A minibinder for bacterial TrpR YerC/YecD

The target was the bacterial protein TrpR YerC/YecD, or possibly one domain of it: MNKKIKTDAVDHLFEAVLRLENKEECYSFFEDLCTVNELLSLSQRFEVAAMLRDHKTYLDIAEKTGASTATISRVNRSLNYGNDGYELVFSRLNKEA

The starting binder was: SGKKYSREEIEAMIRKNMADILEDFKGEDSLNILVEAANILVTLLMQLAGESAEYLQKLVVEVLREMGQDDLAEAFKEANQ

Co-folded model of the target and the binder:
């Protein structure tokens, strides 16, 4: 965990996120909160993480998602050396598939 | 895979991708993070072009030096010895 982002404001944001109950509410909140590019960038990073976890090649990932090498590198670092946040979410999503 | 790209085309791809990496990681990142990104680029280019890691690593060093990124070039070279 990066201590630079553990602030009262960030905690407050996460408390708001935890009140979202369905995809419609997620769209409403995040579309108001983010620019289009910010939200699409977040979704791209998530898709890159999913493909890396599924052992797709860097070439497949770049072609399918349009992600830059920089984005792939950032997501790869988070998967390998992060706080296990992707694994937490993927384990919960995969139980519903 | 056969050779699909000239040396010049590969160097251009390296230059473009390294410029994107340097801009994206501007101001926040250590040389180690940049070296890791460069190694991912090498792997991607191996998959795309079918060239060896050794050949592509040498080209990355050369392109980084041409871009004025001598510290990164040496760190990348050292990491791959």
């Amino acid at each position: 965990m990066n201590k630079k982002i553990k602030t009262d404001a960030v905690d407050h944001l996460f408390e708001a996120v935890l009140r979202l109950e369905n995809k419609e509410e997620c769209y409403s909140f995040f579309e108001d909160l983010c620019t289009v590019n910010e939200l699409l960038s977040l979704s791209q990073r998530f898709e890159v993480a999913a493909m890396l976890r599924d052992h797709k090649t860097y070439l497949d990932i770049a072609e399918k998602t349009g992600a830059s090498t920089a984005t792939i590198s950032r997501v790869n670092r988070s998967l390998n050396y992060g706080n296990d946040g992707y694994e937490l979410v993927f384990s919960r999503l995969n139980k519903e598939a | 895979s056969g050779k699909k790209y000239s040396r010049e085309e590969i160097e251009a791809m390296i230059r473009k991708n390294m410029a994107d990496i340097l801009e994206d990681f501007k101001g926040e990142d250590s040389l180690n993070i940049l070296v890791e990104a460069a190694n991912i680029l090498v792997t991607l280019l191996m998959q795309l072009a079918g060239e060896s890691a050794e050949y592509l690593q040498k080209l990355v060093v050369e392109v980084l030096r041409e871009m004025g990124q001598d510290d990164l070039a040496e760190a990348f070279k050292e990491a791959n010895q």

All structures and effects on binding described here were predicted by a model, and none was measured in a laboratory.

The first mutant carried E36D in helix 2 of the binder, and it ranked far lower than the starting design. E36 had rested against target R77 and formed a salt bridge with it, whereas with D36 the model could not place the binder reliably. Aspartate keeps the charge but is one methylene shorter, so reach probably mattered. The starting design remained the current lead.

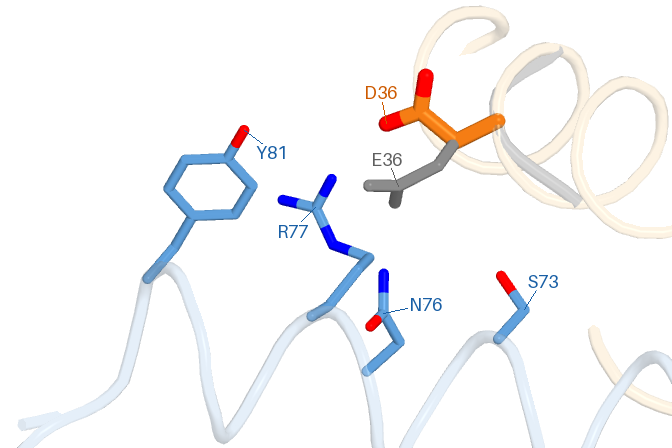
E36D is laid onto the earlier pose near target N76 and R77, with the old side chain gray, the new one orange and target residues blue. Dashes in these pictures mark polar contacts in a single prediction; a bond that most other predictions lack is treated as absent in the text.

L44K, farther along the same helix, was far inferior by the score. Binder L44 had lain against target Y58, and the lysine mutant had no dependable bound arrangement. A charged amine was probably costly to bury where a nonpolar side chain had covered the ring.

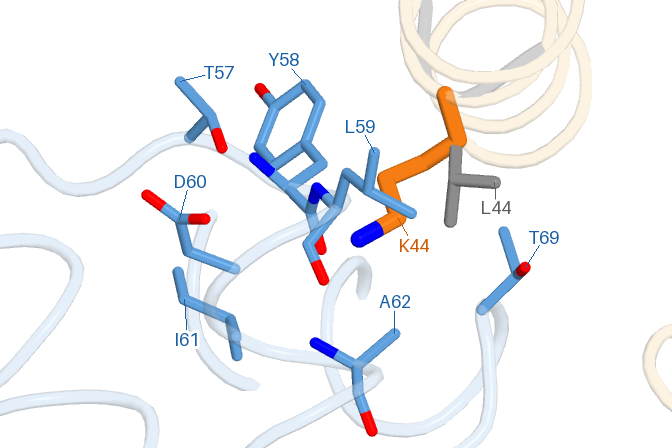
L44K is laid onto the earlier pose beside target Y58, L59, A62 and T69.

With E11K in helix 1, the binder ranked higher. Neither residue made a lasting contact with the target, so the contacts did not explain the benefit of this charge reversal. The mutant became the current lead, and K11 was carried forward.

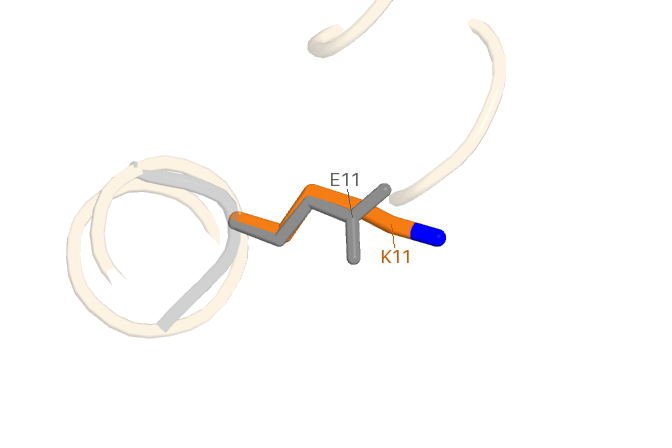
E11K is shown with no target residue close enough to draw.

The substitution E36R made the binder far less likely to bind, by the model. The salt bridge from E36 to target R77 gave way to a complex that could not be predicted with confidence, plausibly because the arginines repelled each other. Together with E36D, this suggested that the position needed both negative charge and sufficient length.

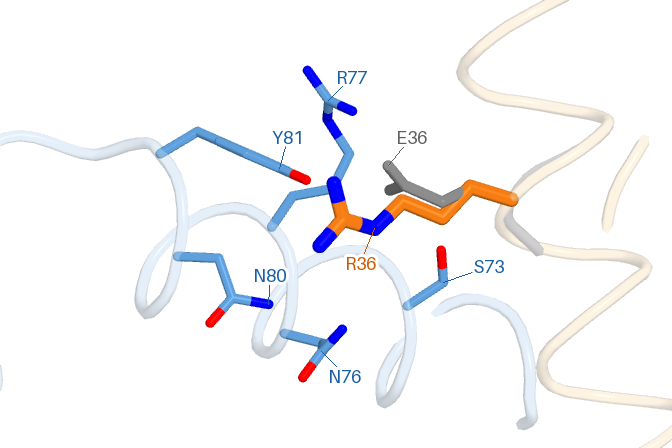
E36R is laid onto the earlier pose near target N76, R77 and Y81.

When binder D24 in helix 1 was lengthened by D24E, the modelled interface improved. Both acids touched target A70 and engaged target R74 through a salt bridge and a backbone hydrogen bond. The difference appeared next door, where binder F25 moved off target A70 and onto target S73 and R77. The longer acid may have held R74 while letting the ring settle more favorably. E24 joined K11 in the current lead.

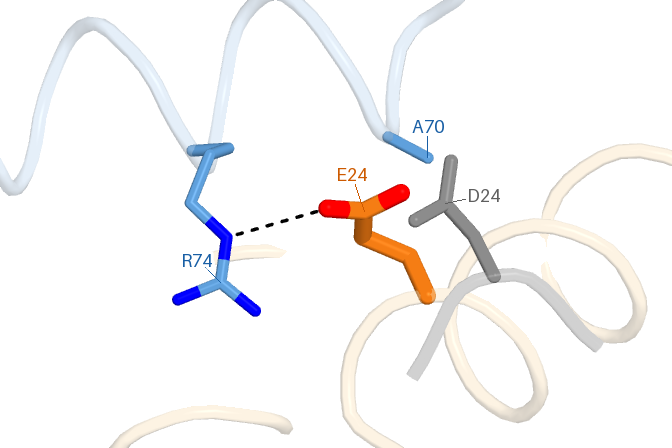
D24E is shown with target A70 and R74.

N17H, also in helix 1, was expected to give a weaker binder. N17 had formed a hydrogen bond with target T69, and histidine kept such a bond while also leaning against that residue. The contacts offered no clear reason for the decline, and N17 stayed.

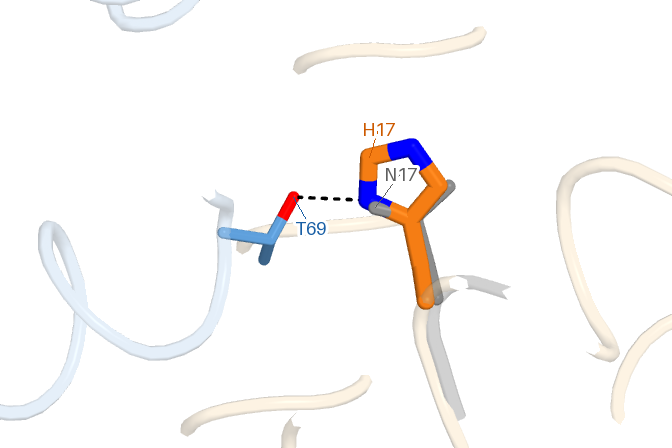
N17H is shown next to target T69.

The I33E mutant, altered in helix 2, ranked lower than the current lead. Binder I33 had lain along target R77, and glutamate kept that contact while adding a salt bridge. Binder D29 also gained a salt bridge to target R74, and binder Q47 a hydrogen bond to the backbone of target Y58. However, binder F25 lost its hold on target S73 and R77. Charged groups must shed water to pair, so the new polar contacts may not have repaid the lost nonpolar packing.

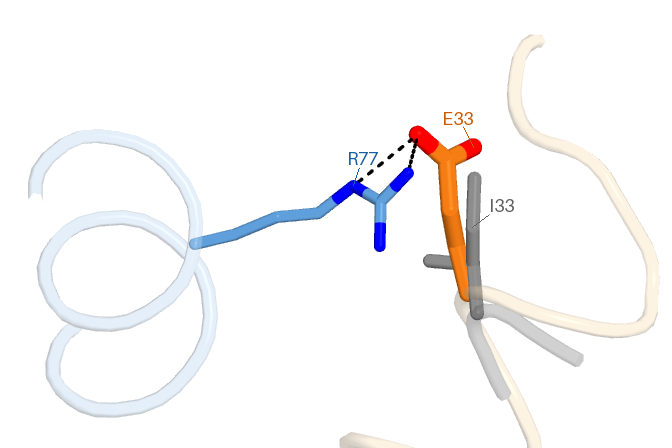
I33E is shown alongside target R77.

E28D, in the loop between binder helices 1 and 2, left the ranking about the same. E28 had only grazed target R74, while D28 formed a salt bridge with it. That arginine was already paired with binder E24, so another acid perhaps had little to add. The substitution was not kept.

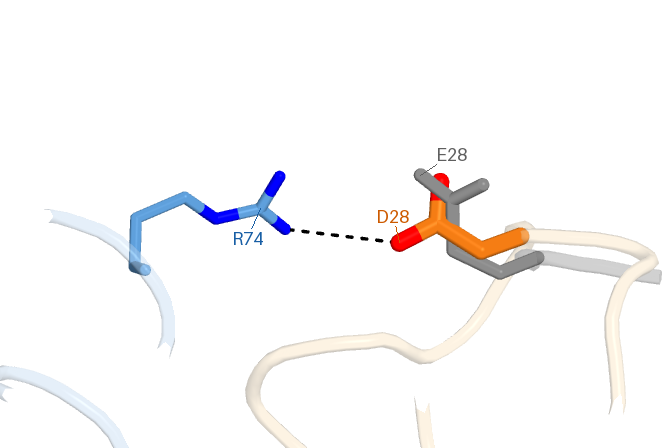
E28D is shown with target R74.

With I21S in helix 1, the modelled interface deteriorated sharply. Binder I21 had covered target T69 and A70, whereas serine touched only A70 and formed a hydrogen bond to its backbone. The neighbors rearranged as well. Binder E24 gave up target A70 and R74 for hydrogen bonds to target S68 and T71, and binder F25 picked up target A70. The nonpolar bulk of isoleucine seemed to help keep this helix properly seated.

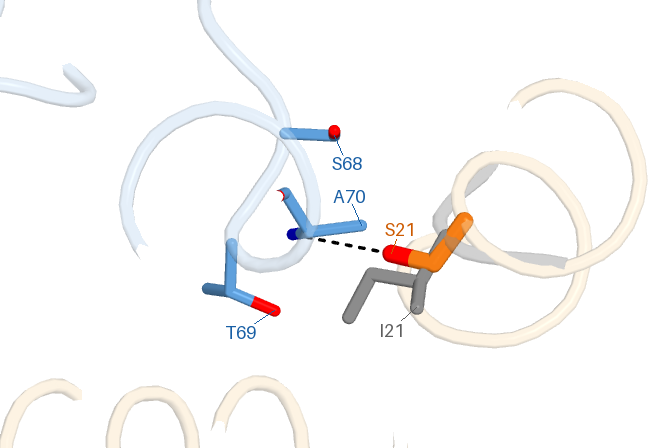
I21S is shown near target S68, T69 and A70, with the old binder laid onto the new pose.

L44V was inferior to the current lead by the score. Valine still met target Y58, as leucine had, so no contact partner was lost. The shorter side chain presumably filled the space beside that ring less completely.

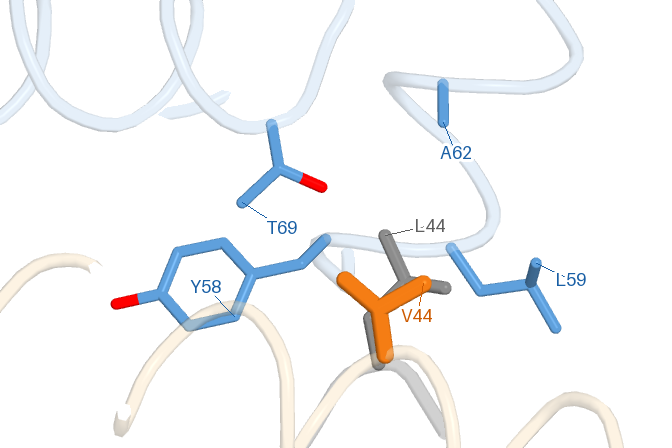
L44V is shown among target Y58, L59, A62 and T69.

The helix 1 mutant F25H was predicted to be a much weaker binder. F25 had nestled against target S73, R74 and R77, while histidine only brushed S73 and R74. Arginine offers a nonpolar stem as well as a charged tip, and the smaller, more polar ring was probably a poor cover for that surface.

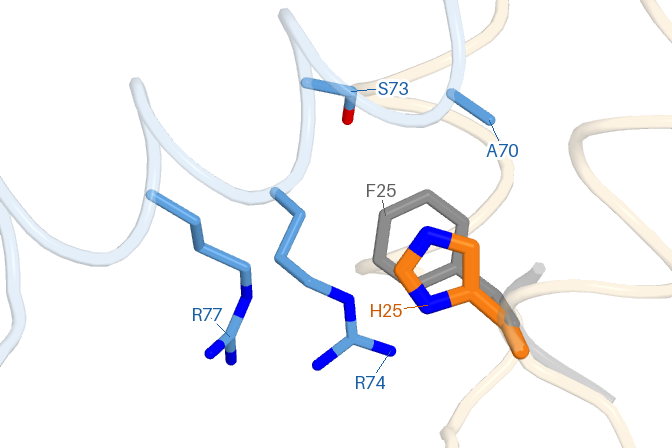
F25H is shown with target A70, S73, R74 and R77.

L44Y made the binder more likely to bind, by the model. Where leucine had touched only target Y58, tyrosine also reached target L59 and T69. In addition, binder I40 gained contact with target N76, and binder Q47 formed a hydrogen bond to the backbone of target Y58. Read beside the lysine and valine mutants, this suggested a roomy site suited to a large, uncharged side chain. The current lead now carried K11, E24 and Y44.

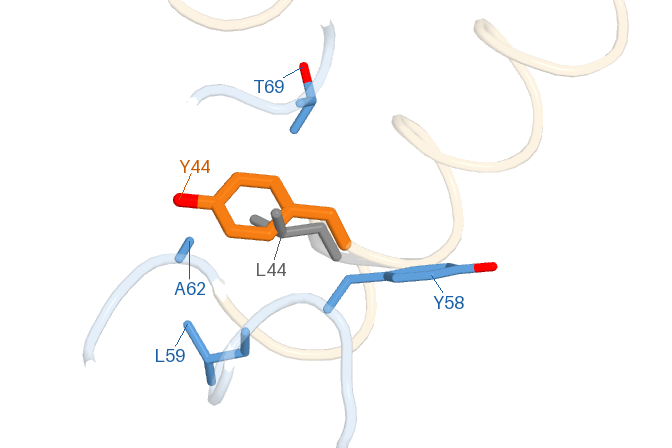
L44Y is shown among target Y58, L59, A62 and T69.

At the same position, Y44I ranked lower. Isoleucine retained target Y58 and T69 but did not reach target L59. Binder I40 lost target N76, and binder Q47 lost both its contact with target T57 and its hydrogen bond to the backbone of target Y58. Hydrophobicity alone apparently could not replace the length and broad face of the ring, and Y44 stayed.

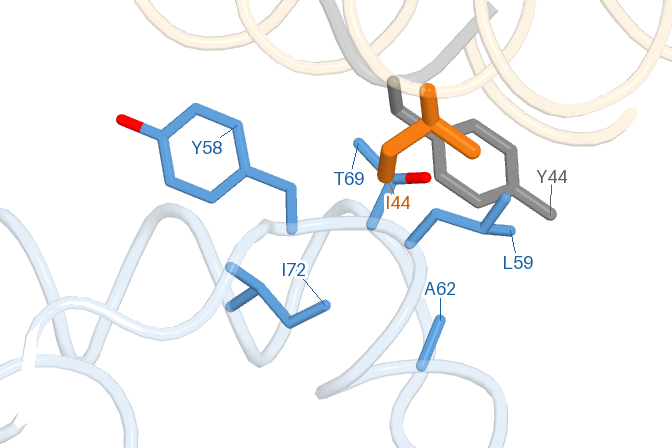
Y44I is shown with target Y58, L59, T69 and I72.

E24D restored the binder's original aspartate, and the modelled interface deteriorated. The salt bridge and backbone hydrogen bond with target R74 survived, as did the contact with target A70. However, the shorter side chain no longer lay against R74, and binder F25 parted from target R77. The preference for glutamate thus held with either leucine or tyrosine at binder position 44.

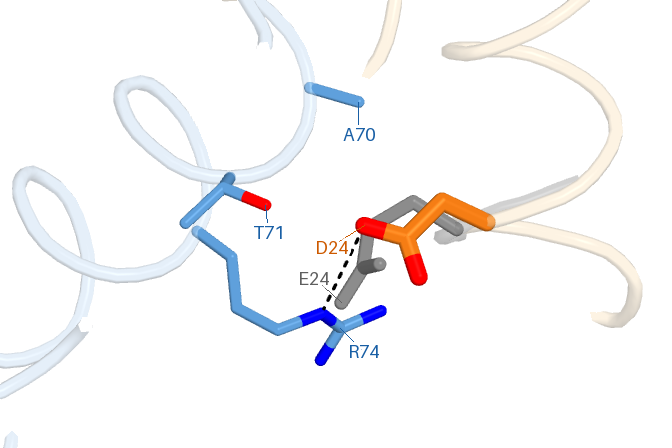
E24D is shown with target A70, T71 and R74.

L22F in helix 1 was roughly level with the current lead by the score. Neither side chain touched the target consistently, so the extra aromatic surface probably had nothing to contribute to the interface. L22 was retained.

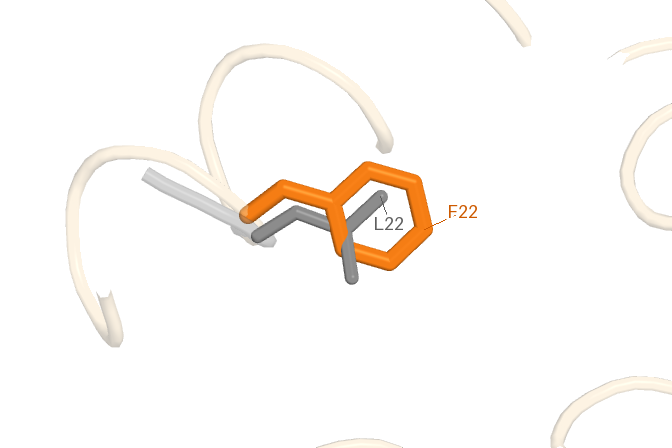
L22F is shown with no target residue near enough to draw.

R65E reversed a charge in binder helix 3 and left the mutant about as likely to bind, by the model. The position had no persistent target contact before or after, consistent with the neutral result, and the substitution was not carried forward.

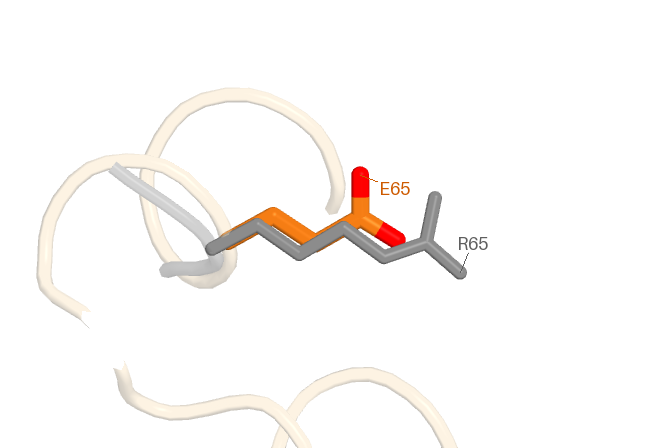
R65E is shown with no target residue within drawing distance.

The best design combined E11K, D24E and L44Y. It ranked far higher than the starting design, and its interface was predicted with confidence. Its sequence was: SGKKYSREEIKAMIRKNMADILEEFKGEDSLNILVEAANILVTYLMQLAGESAEYLQKLVVEVLREMGQDDLAEAFKEANQ

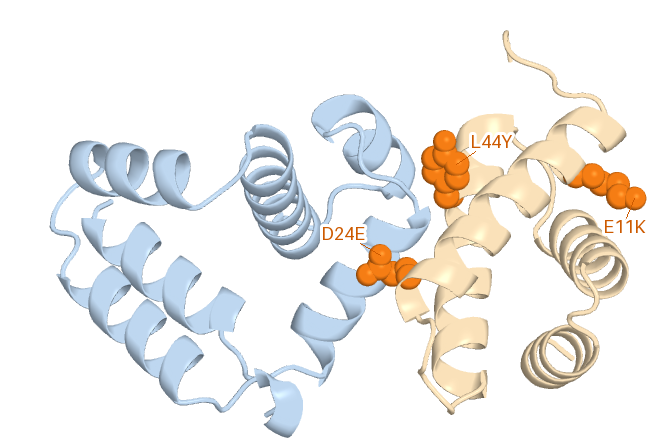
The whole final complex is shown with the target pale blue, the binder pale orange and the side chains from E11K, D24E and L44Y as orange spheres.

The predictions favored a binder that met target R74 and R77 with both charge and nonpolar packing. Glutamates at binder positions 24 and 36 supplied the salt bridges, while binder F25 and I33 supplied aromatic and aliphatic cover. Nearby, the model preferred a bulky nonpolar binder I21 over target A70 and a compact polar binder N17 bonded to target T69.

Around target Y58 and L59, the predictions favored a large aromatic residue at binder position 44, where tyrosine was the best of those tried. Binder I40, T43 and L48 added packing there, and binder Q47 bonded to the target backbone, although these positions were never varied. Lysine was also preferred to glutamate at binder position 11, for no reason evident from the contacts.

The changes to avoid in the binder, by the model, were shortening the acid at 24 or 36, placing a positive charge at 36 or 44, using a smaller side chain at 44, putting histidine at 17, and making 21, 25 or 33 polar. An added salt bridge or hydrogen bond was not enough to raise a mutant's rank, and those that gained one at the expense of nonpolar packing ranked lower.